The target is a flavodoxin-like domain-containing protein from Bacteroidaceae.

Target sequence: MKKLYVLVFAALAAFLATSCKEDFDPNYPADNIEYDGSRRILVAYFSQTGNTERLANQIVAATGADVYRIQPSEPYASNPYDDSGRIQNESYDDLRPGVANLPDNVEDYDVILVGSPIWWHNPAMVVCTFLESYDLSGKIIVPFFTYGSTEYLQQSIDKIHEVTPSSVHLRTYSGGSVEEWLRGIHIIQ

Starting binder sequence: MEELVEELQNNFNMLSDSIEPNEEVEVESLTGKVFTIRMTGEGFTTEQIRELAERILADAAAAA

Predicted complex (target, then binder):
Amino acid sequence: MKKLYVLVFAALAAFLATSCKEDFDPNYPADNIEYDGSRRILVAYFSQTGNTERLANQIVAATGADVYRIQPSEPYASNPYDDSGRIQNESYDDLRPGVANLPDNVEDYDVILVGSPIWWHNPAMVVCTFLESYDLSGKIIVPFFTYGSTEYLQQSIDKIHEVTPSSVHLRTYSGGSVEEWLRGIHIIQ
Amino acid sequence: MEELVEELQNNFNMLSDSIEPNEEVEVESLTGKVFTIRMTGEGFTTEQIRELAERILADAAAAA
């Protein structure tokens, strides 16, 4: 059982809520492709406490893809909540924290499924460092996320698209069967 | 209300890599009351988080 502590201040301030908090929706349409069984597939993911790794493992099982685990050069705390301020700063300041042991062969793949938890409104920013380390023009880039709140899912998709602007982007996983999702975007048959 | 919703959204997202589908999460408020919420999809919707925030604020108002 996961435990979250929330400090609740006096409720009267809650009446100051506004309608202007959701301006992060430049909704890019997903591209469309035909299935091609010759595509080389990479699953590249960051996971600190394992839920994203669980999802990445399901995707690898469905695709037979090669796998790369993105490792921050400066590790986060074992409980990422202890690094929440650092993570917030990385996201809000659009930083590129370092990645250890970047592979040389990423540009050899046709499809890169890239995975991250959503932390402070964005993918973990080490994922952006990974993506920006390569020329991914014309590659198929498909994000997949784990998230505690659905509120920032579209914003996080948009961030991946922003850092891979010349790539082909397919529909992101949004629940249900991983195989049905992958079949629906024509990555598997 | 909206400030608490945003606080919960951000805190639940810090658990993104830890919470699996169908897990229960406990939220403890300053009054010590524990609220339980179960993730039935790939994440909590804003509606679910707002319902939780309403329960937390109602408890805080009763305790004041």
């Amino acid at each position: 059982m996961k435990k979250l502590y929330v400090l609740v201040f006096a409720a009267l301030a809650a009446f100051l809520a506004t309608s202007c908090k959701e301006d992060f929706d430049p909704n890019y349409p997903a591209d469309n492709i035909e299935y091609d069984g010759s595509r080389r597939i990479l699953v590249a993911y960051f996971s600190q406490t394992g839920n994203t790794e669980r999802l990445a493992n399901q995707i690898v099982a469905a695709t037979g893809a090669d796998v790369y685990r993105i490792q921050p050069s400066e590790p986060y705390a074992s409980n990422p909540y202890d690094d929440s301020g650092r993570i917030q700063n990385e996201s809000y300041d659009d930083l590129r924290p370092g990645v250890a042991n970047l592979p040389d062969n990423v540009e050899d793949y046709d499809v890169i499924l890239v995975g991250s938890p959503i932390w402070w409104h964005n993918p973990a920013m080490v994922v952006c460092t990974f993506l920006e380390s390569y020329d991914l023009s014309g590659k198929i880039i498909v994000p997949f996320f784990t998230y505690g709140s659905t509120e920032y899912l579209q914003q996080s998709i948009d961030k991946i698209h922003e850092v891979t602007p010349s790539s082909v982007h397919l529909r992101t996983y949004s629940g249900g069967s991983v195989e049905e999702w992958l079949r629906g975007i024509h990555i598997i048959q | 209300m909206e400030e608490l919703v945003e606080e919960l959204q951000n805190n639940f997202n810090m658990l993104s890599d830890s919470i699996e589908p169908n897990e229960e999460v406990e939220v403890e408020s300053l009054t010590g009351k524990v609220f339980t919420i179960r993730m039935t999809g790939e994440g909590f919707t804003t509606e679910q988080i707002r319902e939780l925030a309403e329960r937390i604020l109602a408890d805080a108002a009763a305790a004041a």

All structures and binding outcomes here are computed from a model of the interface, not measured.

## Round 1

Problem: Up, down or flat: where does binding go after the binder replacements M1I, E24Y and E42S?

Solution: Down, by prediction, so the starting design remains the incumbent, the best so far. Binder loop residue E42 lies against target Y147, Y173 and G175. The shorter S42 hydrogen-bonds to Y147 but loses the other two, which may outweigh a new salt bridge from binder E20 to target R54. Binder position 24 still meets target M1, and binder position 1 has no lasting contact either way.

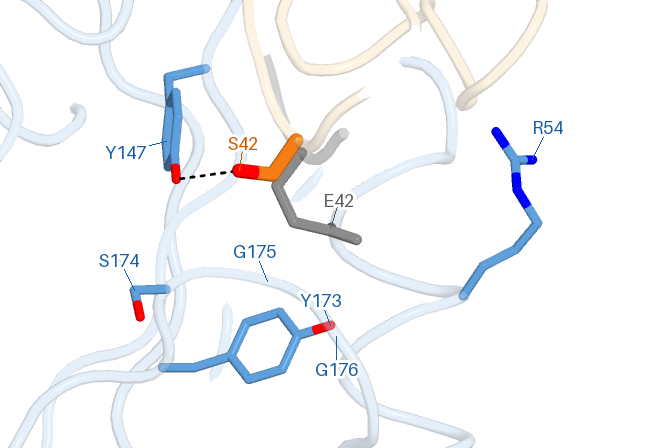
E42S, with the old side chain in gray, the new in orange, and target residues including Y147, Y173 and G175 in blue. Throughout, dashed lines are the polar contacts of just the one model drawn; the text goes by what most predictions agree on, which may be fewer bonds.

## Round 2

Problem: If we introduce N10A and F12Y, should we expect the binder to improve?

Solution: No, expect a steep decline, which leaves the incumbent in place. In the binder's first helix, N10 rests on target W120 and hydrogen-bonds to H121, while F12 covers target G148. Alanine cannot make that bond, and tyrosine's hydroxyl may fit poorly, but the variant has no reliable bound structure to confirm either idea.

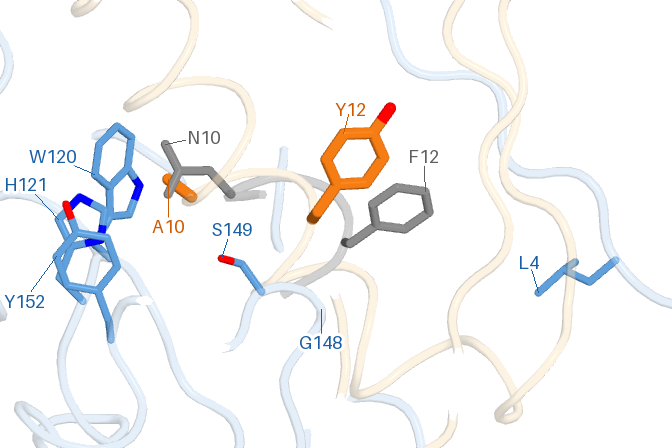
N10A and F12Y beside target W120, H121 and G148.

## Round 3

Problem: Can you tell whether N13D, E23D and T40E affect binding?

Solution: They seem to: predicted binding improves, and all three enter the incumbent. In the first helix, binder D13 keeps asparagine's contact with target I118 and its hydrogen bonds to the G148 and S149 backbone, though it packs less against S149. A carboxylate may accept those bonds better. On the binder's first strand, D23 touches target K2 without the earlier salt bridge, and loop position 40 stays out of steady contact. No single replacement can claim the gain.

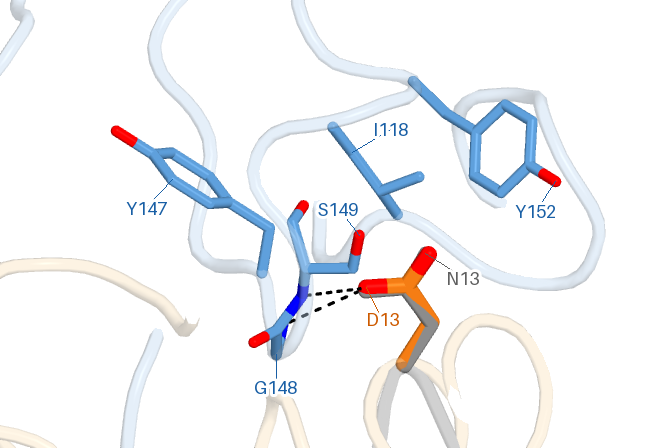
N13D beside target I118, G148 and S149.

## Round 4

Problem: How would S16L and D17S change the binder's engagement with the target?

Solution: They greatly weaken modelled engagement and are dropped. Binder D17, just past the first helix, hydrogen-bonds to target S47, T52 and the backbone from Q48 through T52. Such a loop suits a carboxylate, and neutral serine probably cannot satisfy it. Binder S16 bonds to the backbone of target I118, which leucine's side chain cannot do. The model cannot place this variant with confidence, so both explanations are inferences.

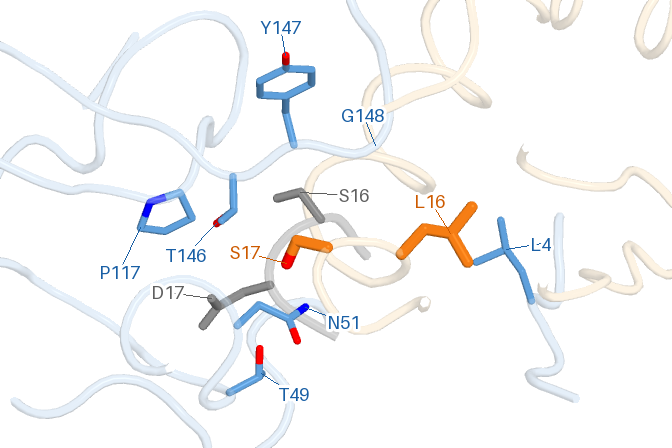
S16L and D17S near target T49, N51, P117 and Y147.

## Round 5

Problem: Would L8A and D13Y leave the design binding any differently from the incumbent?

Solution: Yes, far more weakly in the prediction, and the incumbent stands. Both sites are in the first helix. Binder L8 only grazes target V8, whereas D13 sits against target I118 and bonds to the G148 and S149 backbone. A bulky ring in that polar niche is the likelier culprit, although no dependable complex emerges to show it.

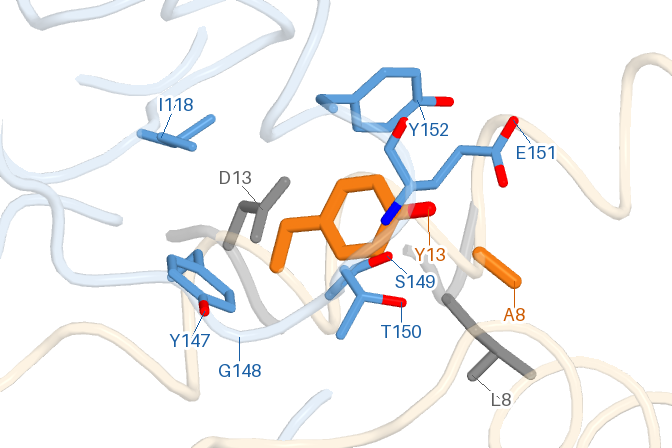
D13Y and L8A, with the variant overlaid on the earlier pose, near target I118, G148 and S149.

## Round 6

Problem: Is binding up, down or flat after E26L and S29G?

Solution: Up, as computed, and both strand replacements carry forward. Binder L26 gives up glutamate's salt bridge to target K3 but lies against both K3 and Y5, keeping the backbone pairing with target L4 and V6. Leucine may suit these largely nonpolar neighbours. Binder G29 loses serine's faint touch on target V8. Elsewhere, binder F12 and V25 gain target V6 and binder E24 gains target K3, while binder L30 leaves target F9, so the benefit may be distributed.

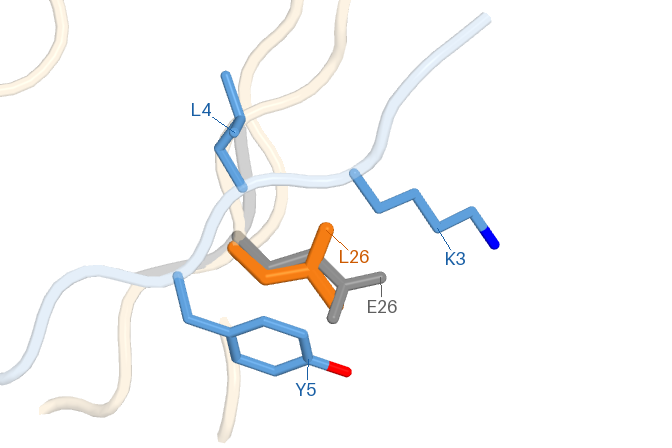
E26L beside target K3, L4 and Y5.

## Round 7

Problem: Should we expect improvement from introducing E3W, M14W and E24W?

Solution: No, expect a large decline, and none is kept. Binder M14, in the first helix, nestles among target P80, Y81 and W119, where rigid tryptophan may fit less well than flexible methionine. Binder E24 pairs with the backbone of target K2 and L4, while E3 merely skims target A11, A13 and A14. With the variant's placement uncertain, the blame cannot be divided.

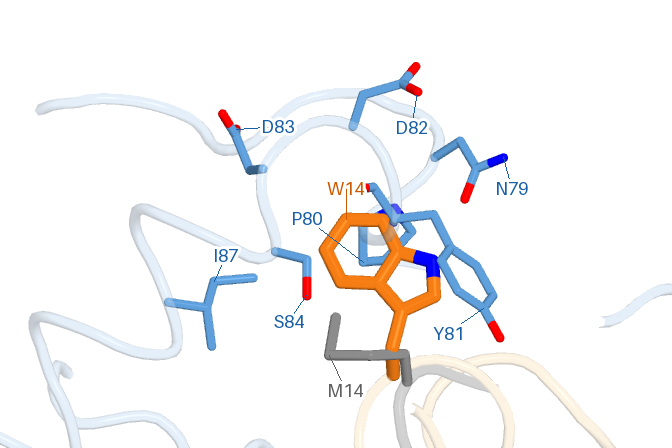
M14W, with the variant overlaid on the earlier pose, near target P80, Y81 and I87.

## Round 8

Problem: Do E3K, E6R and F12N affect how the binder binds the target?

Solution: They appear to: predicted binding weakens sharply, and the incumbent holds. All three are in the first helix. Binder F12 lies on target V6 and G148, nonpolar contact that asparagine would probably forfeit. Binder E3 is peripheral and E6 only brushes target H121 and Y152, yet reversing two charges could also matter. The model finds no convincing arrangement for the variant.

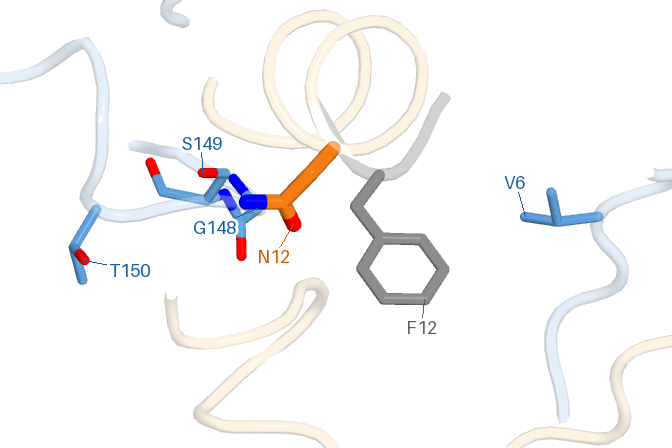
F12N, with the variant overlaid on the earlier pose, near target V6 and G148.

## Round 9

Problem: How would engagement change with E7T, F44Q and T45Q?

Solution: It weakens greatly in the model, so the set is discarded. Binder E7, in the first helix, touches target V8 and F9 and bonds to the F9 backbone, which threonine may be too short to reach. In the binder's loop, F44 pairs with target G148 and T150 through its backbone, and T45 grazes T150. Glutamine could preserve that pairing in principle, but no trustworthy structure shows whether it does.

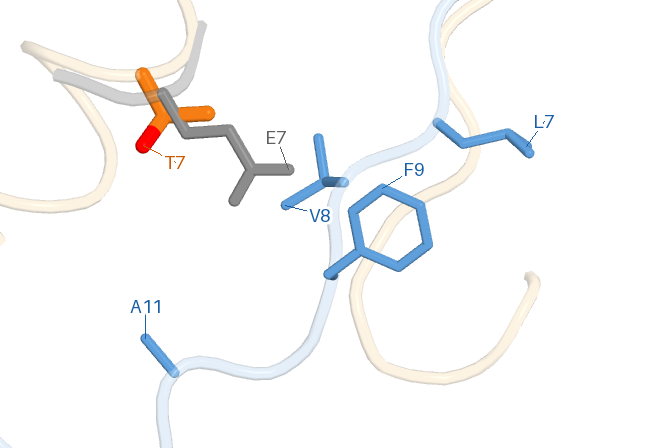
E7T beside target V8 and F9.

## Round 10

Problem: Would a design with E6N and D23L bind any differently from the incumbent?

Solution: Yes, it is predicted to bind much more weakly, and neither replacement stays. Binder strand residue D23 now forms a salt bridge with target K2 and hydrogen-bonds to its backbone, and leucine's side chain can do neither. That looks costlier than disturbing binder E6's light contact with target H121 and Y152, though the variant cannot be positioned reliably.

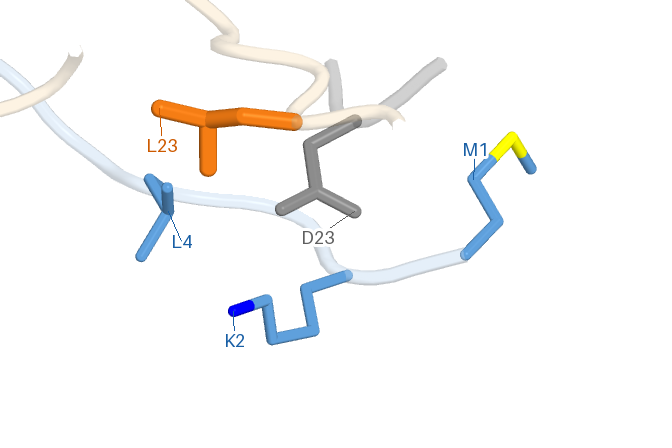
D23L, with the variant overlaid on the earlier pose, near target M1, K2 and L4.

## Round 11

Problem: Up, down or flat: what follows F44M and T46I?

Solution: Far down in predicted binding, so the incumbent is unchanged. Binder M44 retains the backbone bonds to target G148 and T150. In the second helix, however, binder I46 lacks threonine's hydroxyl and loses the hydrogen bond to target E151. Binder Q9 also loses its bond to target Y152, and binder F12 and D13 slip off target V6 and I118, respectively. These losses plausibly outweigh a new contact between binder E20 and target N51.

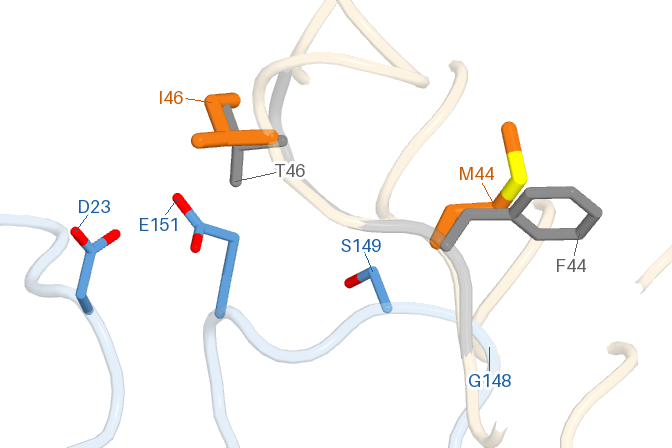
F44M and T46I beside target G148, S149 and E151.

## Round 12

Problem: If we introduce N11A and E20Q, should the binder improve?

Solution: Yes, improvement is expected, and this becomes the incumbent. In the first helix, binder N11 rests against target V6 and Y81, whereas A11 hardly reaches Y81. Binder loop residue Q20 still touches target R54 but gives up glutamate's salt bridges to it and to target K2. Binder L4, E7 and L15 lose contacts too, so the contacts do not explain the gain.

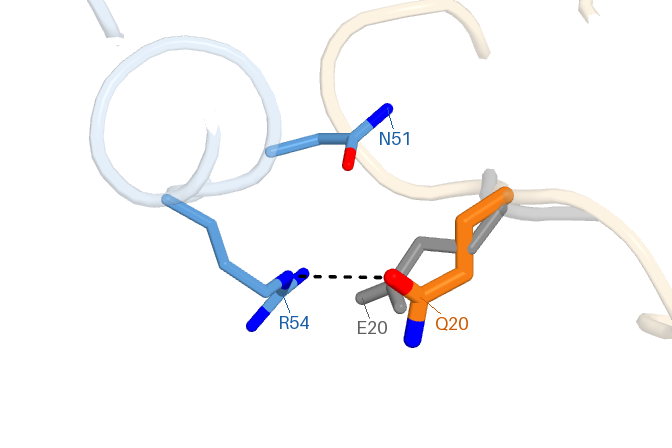
E20Q, with the old binder overlaid on the new pose, near target N51 and R54.

## Round 13

Problem: Can you tell whether E42V and T45H affect binding?

Solution: They seem to: computed binding weakens greatly, and both loop replacements are dropped. Binder V42 meets target Y147 and G175 just as glutamate does, H45 makes fuller contact with target T150, and binder L15 and V25 gain target L4. Nothing here accounts for the decline, although branched valine or bulkier histidine might strain the loop.

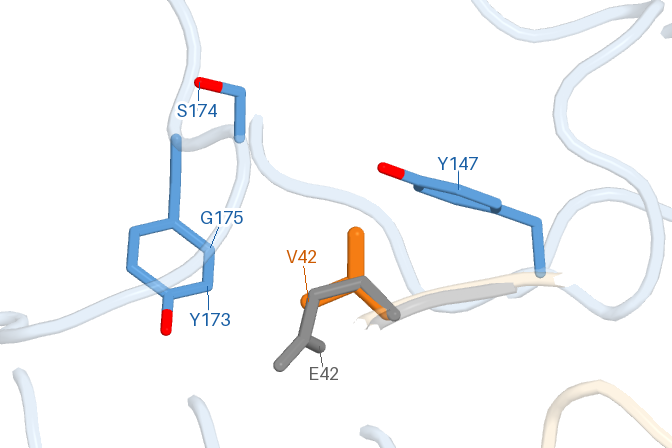
E42V, with the old binder overlaid on the new pose, near target Y147 and G175.

## Round 14

Problem: How would Q9K and E42F alter engagement with the target?

Solution: They weaken predicted engagement, and the incumbent remains. In the first helix, binder K9 trades glutamine's hydrogen bond to target Y152 for a salt bridge with E151, while binder E6 picks up a bond to Y152. Binder F42 adds target T146 and Y173 to its neighbours Y147 and G175. More contact does not help here, perhaps because the ring is too rigid or the lysine costly to strip of water.

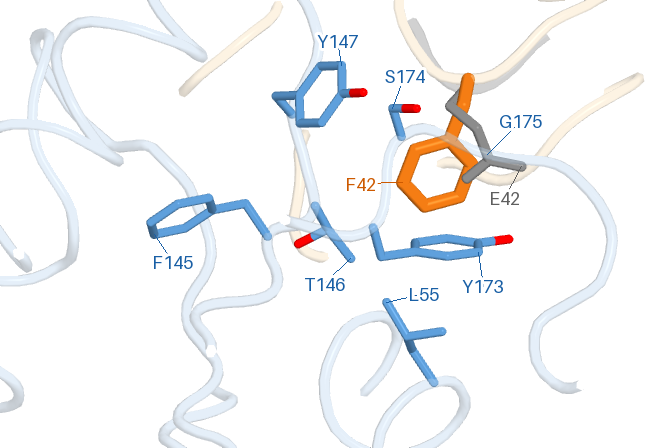
E42F, with the old binder overlaid on the new pose, near target T146, Y147, Y173 and G175.

## Round 15

Problem: Would L30K, E42M and A60E leave the design binding differently from the incumbent?

Solution: Yes, more strongly by prediction, and all three are adopted. Binder M42 keeps target Y147 and G175 and adds Y173. A long, flexible, nonpolar chain may suit these rings better than serine, valine or phenylalanine, though none is tested alone. Binder loop position 30 has no stable contact before or after, and E60, in the second helix, newly brushes target K2.

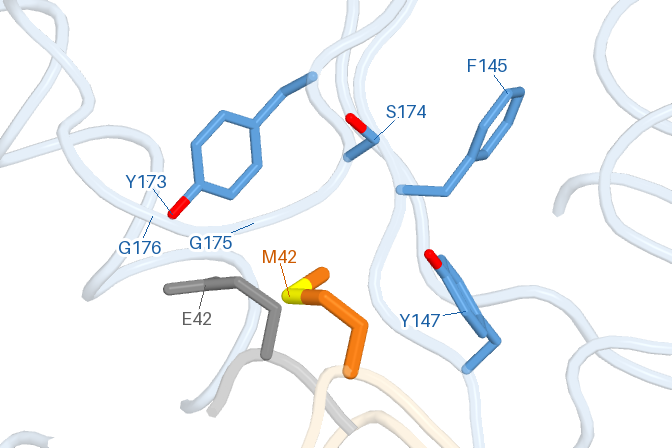
E42M beside target Y147, Y173 and G175.

## Round 16

Problem: Does binding go up, go down or stay flat after E24R, K30E and G43R?

Solution: It goes far down in the model, and the incumbent stays. Binder G43 lies lightly against target Y147, G148 and T150, where arginine might crowd the loop or restrict its turn. Binder E24 now only skims target L7, V8 and F9, and K30 has no steady partner. Position 43 is thus a reasonable suspect, but the variant's bound arrangement is unresolved.

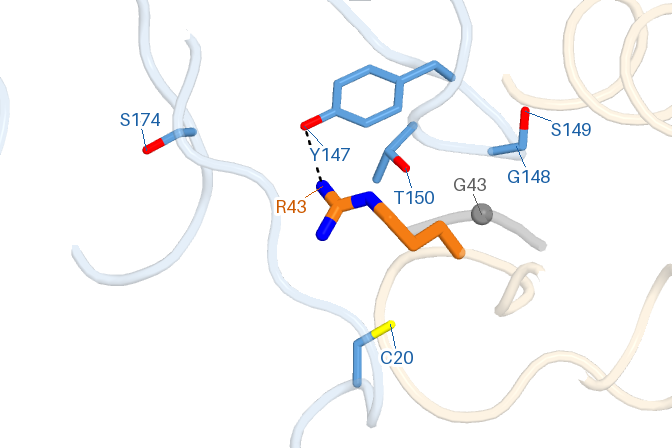
G43R beside target Y147, G148 and T150.

## Round 17

Problem: Should we expect a better binder if we introduce N10Y and D17Y?

Solution: No, expect a severe decline, so neither is retained. The binder adopts a different pose. Its Y10 still touches target W120 but bonds to S84 instead of H121. Binder Y17 abandons the whole network with target S47 through T52, making only a backbone bond to target Y147. As in round 4, removing the small carboxylate probably costs an anchor.

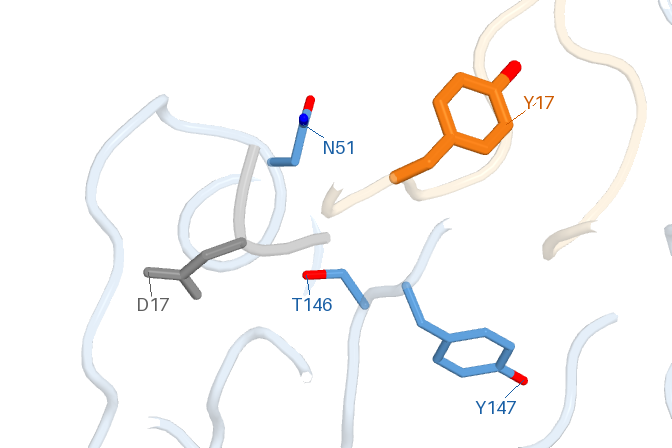
D17Y, with the old binder overlaid on the new pose, near target N51, T146 and Y147.

## What the target wants

The best design is the incumbent from round 15, which has a confidently modelled interface and is predicted to bind far better than the start. It carries N11A, N13D, E20Q, E23D, E26L, S29G, L30K, T40E, E42M and A60E.

Final binder sequence: MEELVEELQNAFDMLSDSIQPNDEVLVEGKTGKVFTIRMEGMGFTTEQIRELAERILADEAAAA

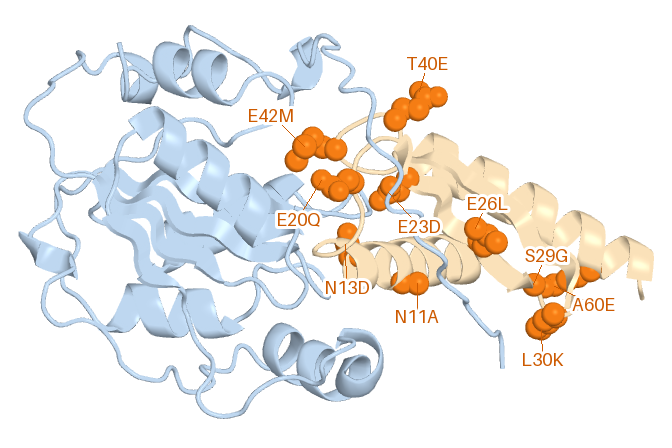
The whole final complex, with the target pale blue, the binder pale orange and side chains that differ from the start as orange spheres.

Because every round combines replacements, preferences at single positions are inferences. The predictions chiefly favor small polar binder residues that bond to the target's backbone: D17 in the target's S47 to T52 segment, S16 at I118, and D13 at G148 and S149. Around them, they favor keeping the neutral hydrogen-bonding residues Q9, N10 and T46, which meet target Y152, H121 and E151, respectively.

For nonpolar contact, they favor binder F12 over target G148, and flexible methionines against aromatic patches: M14 at target Y81 and W119, and M42 at target Y147 and Y173. Binder G43 and F44 are best left alone, with F44's backbone paired to target G148 and T150. Binder L26 appears to suit the target's N-terminal stretch, but its partners shift between models, making that contact less certain.

The predictions argue against bulky side chains at binder positions 13, 16, 17 and 43, tryptophan at 14, and trading away the hydrogen bonds at 10 and 46. They also give no reason to chase contacts or salt bridges for their own sake, since a design can gain them and fare worse, or shed them and fare better.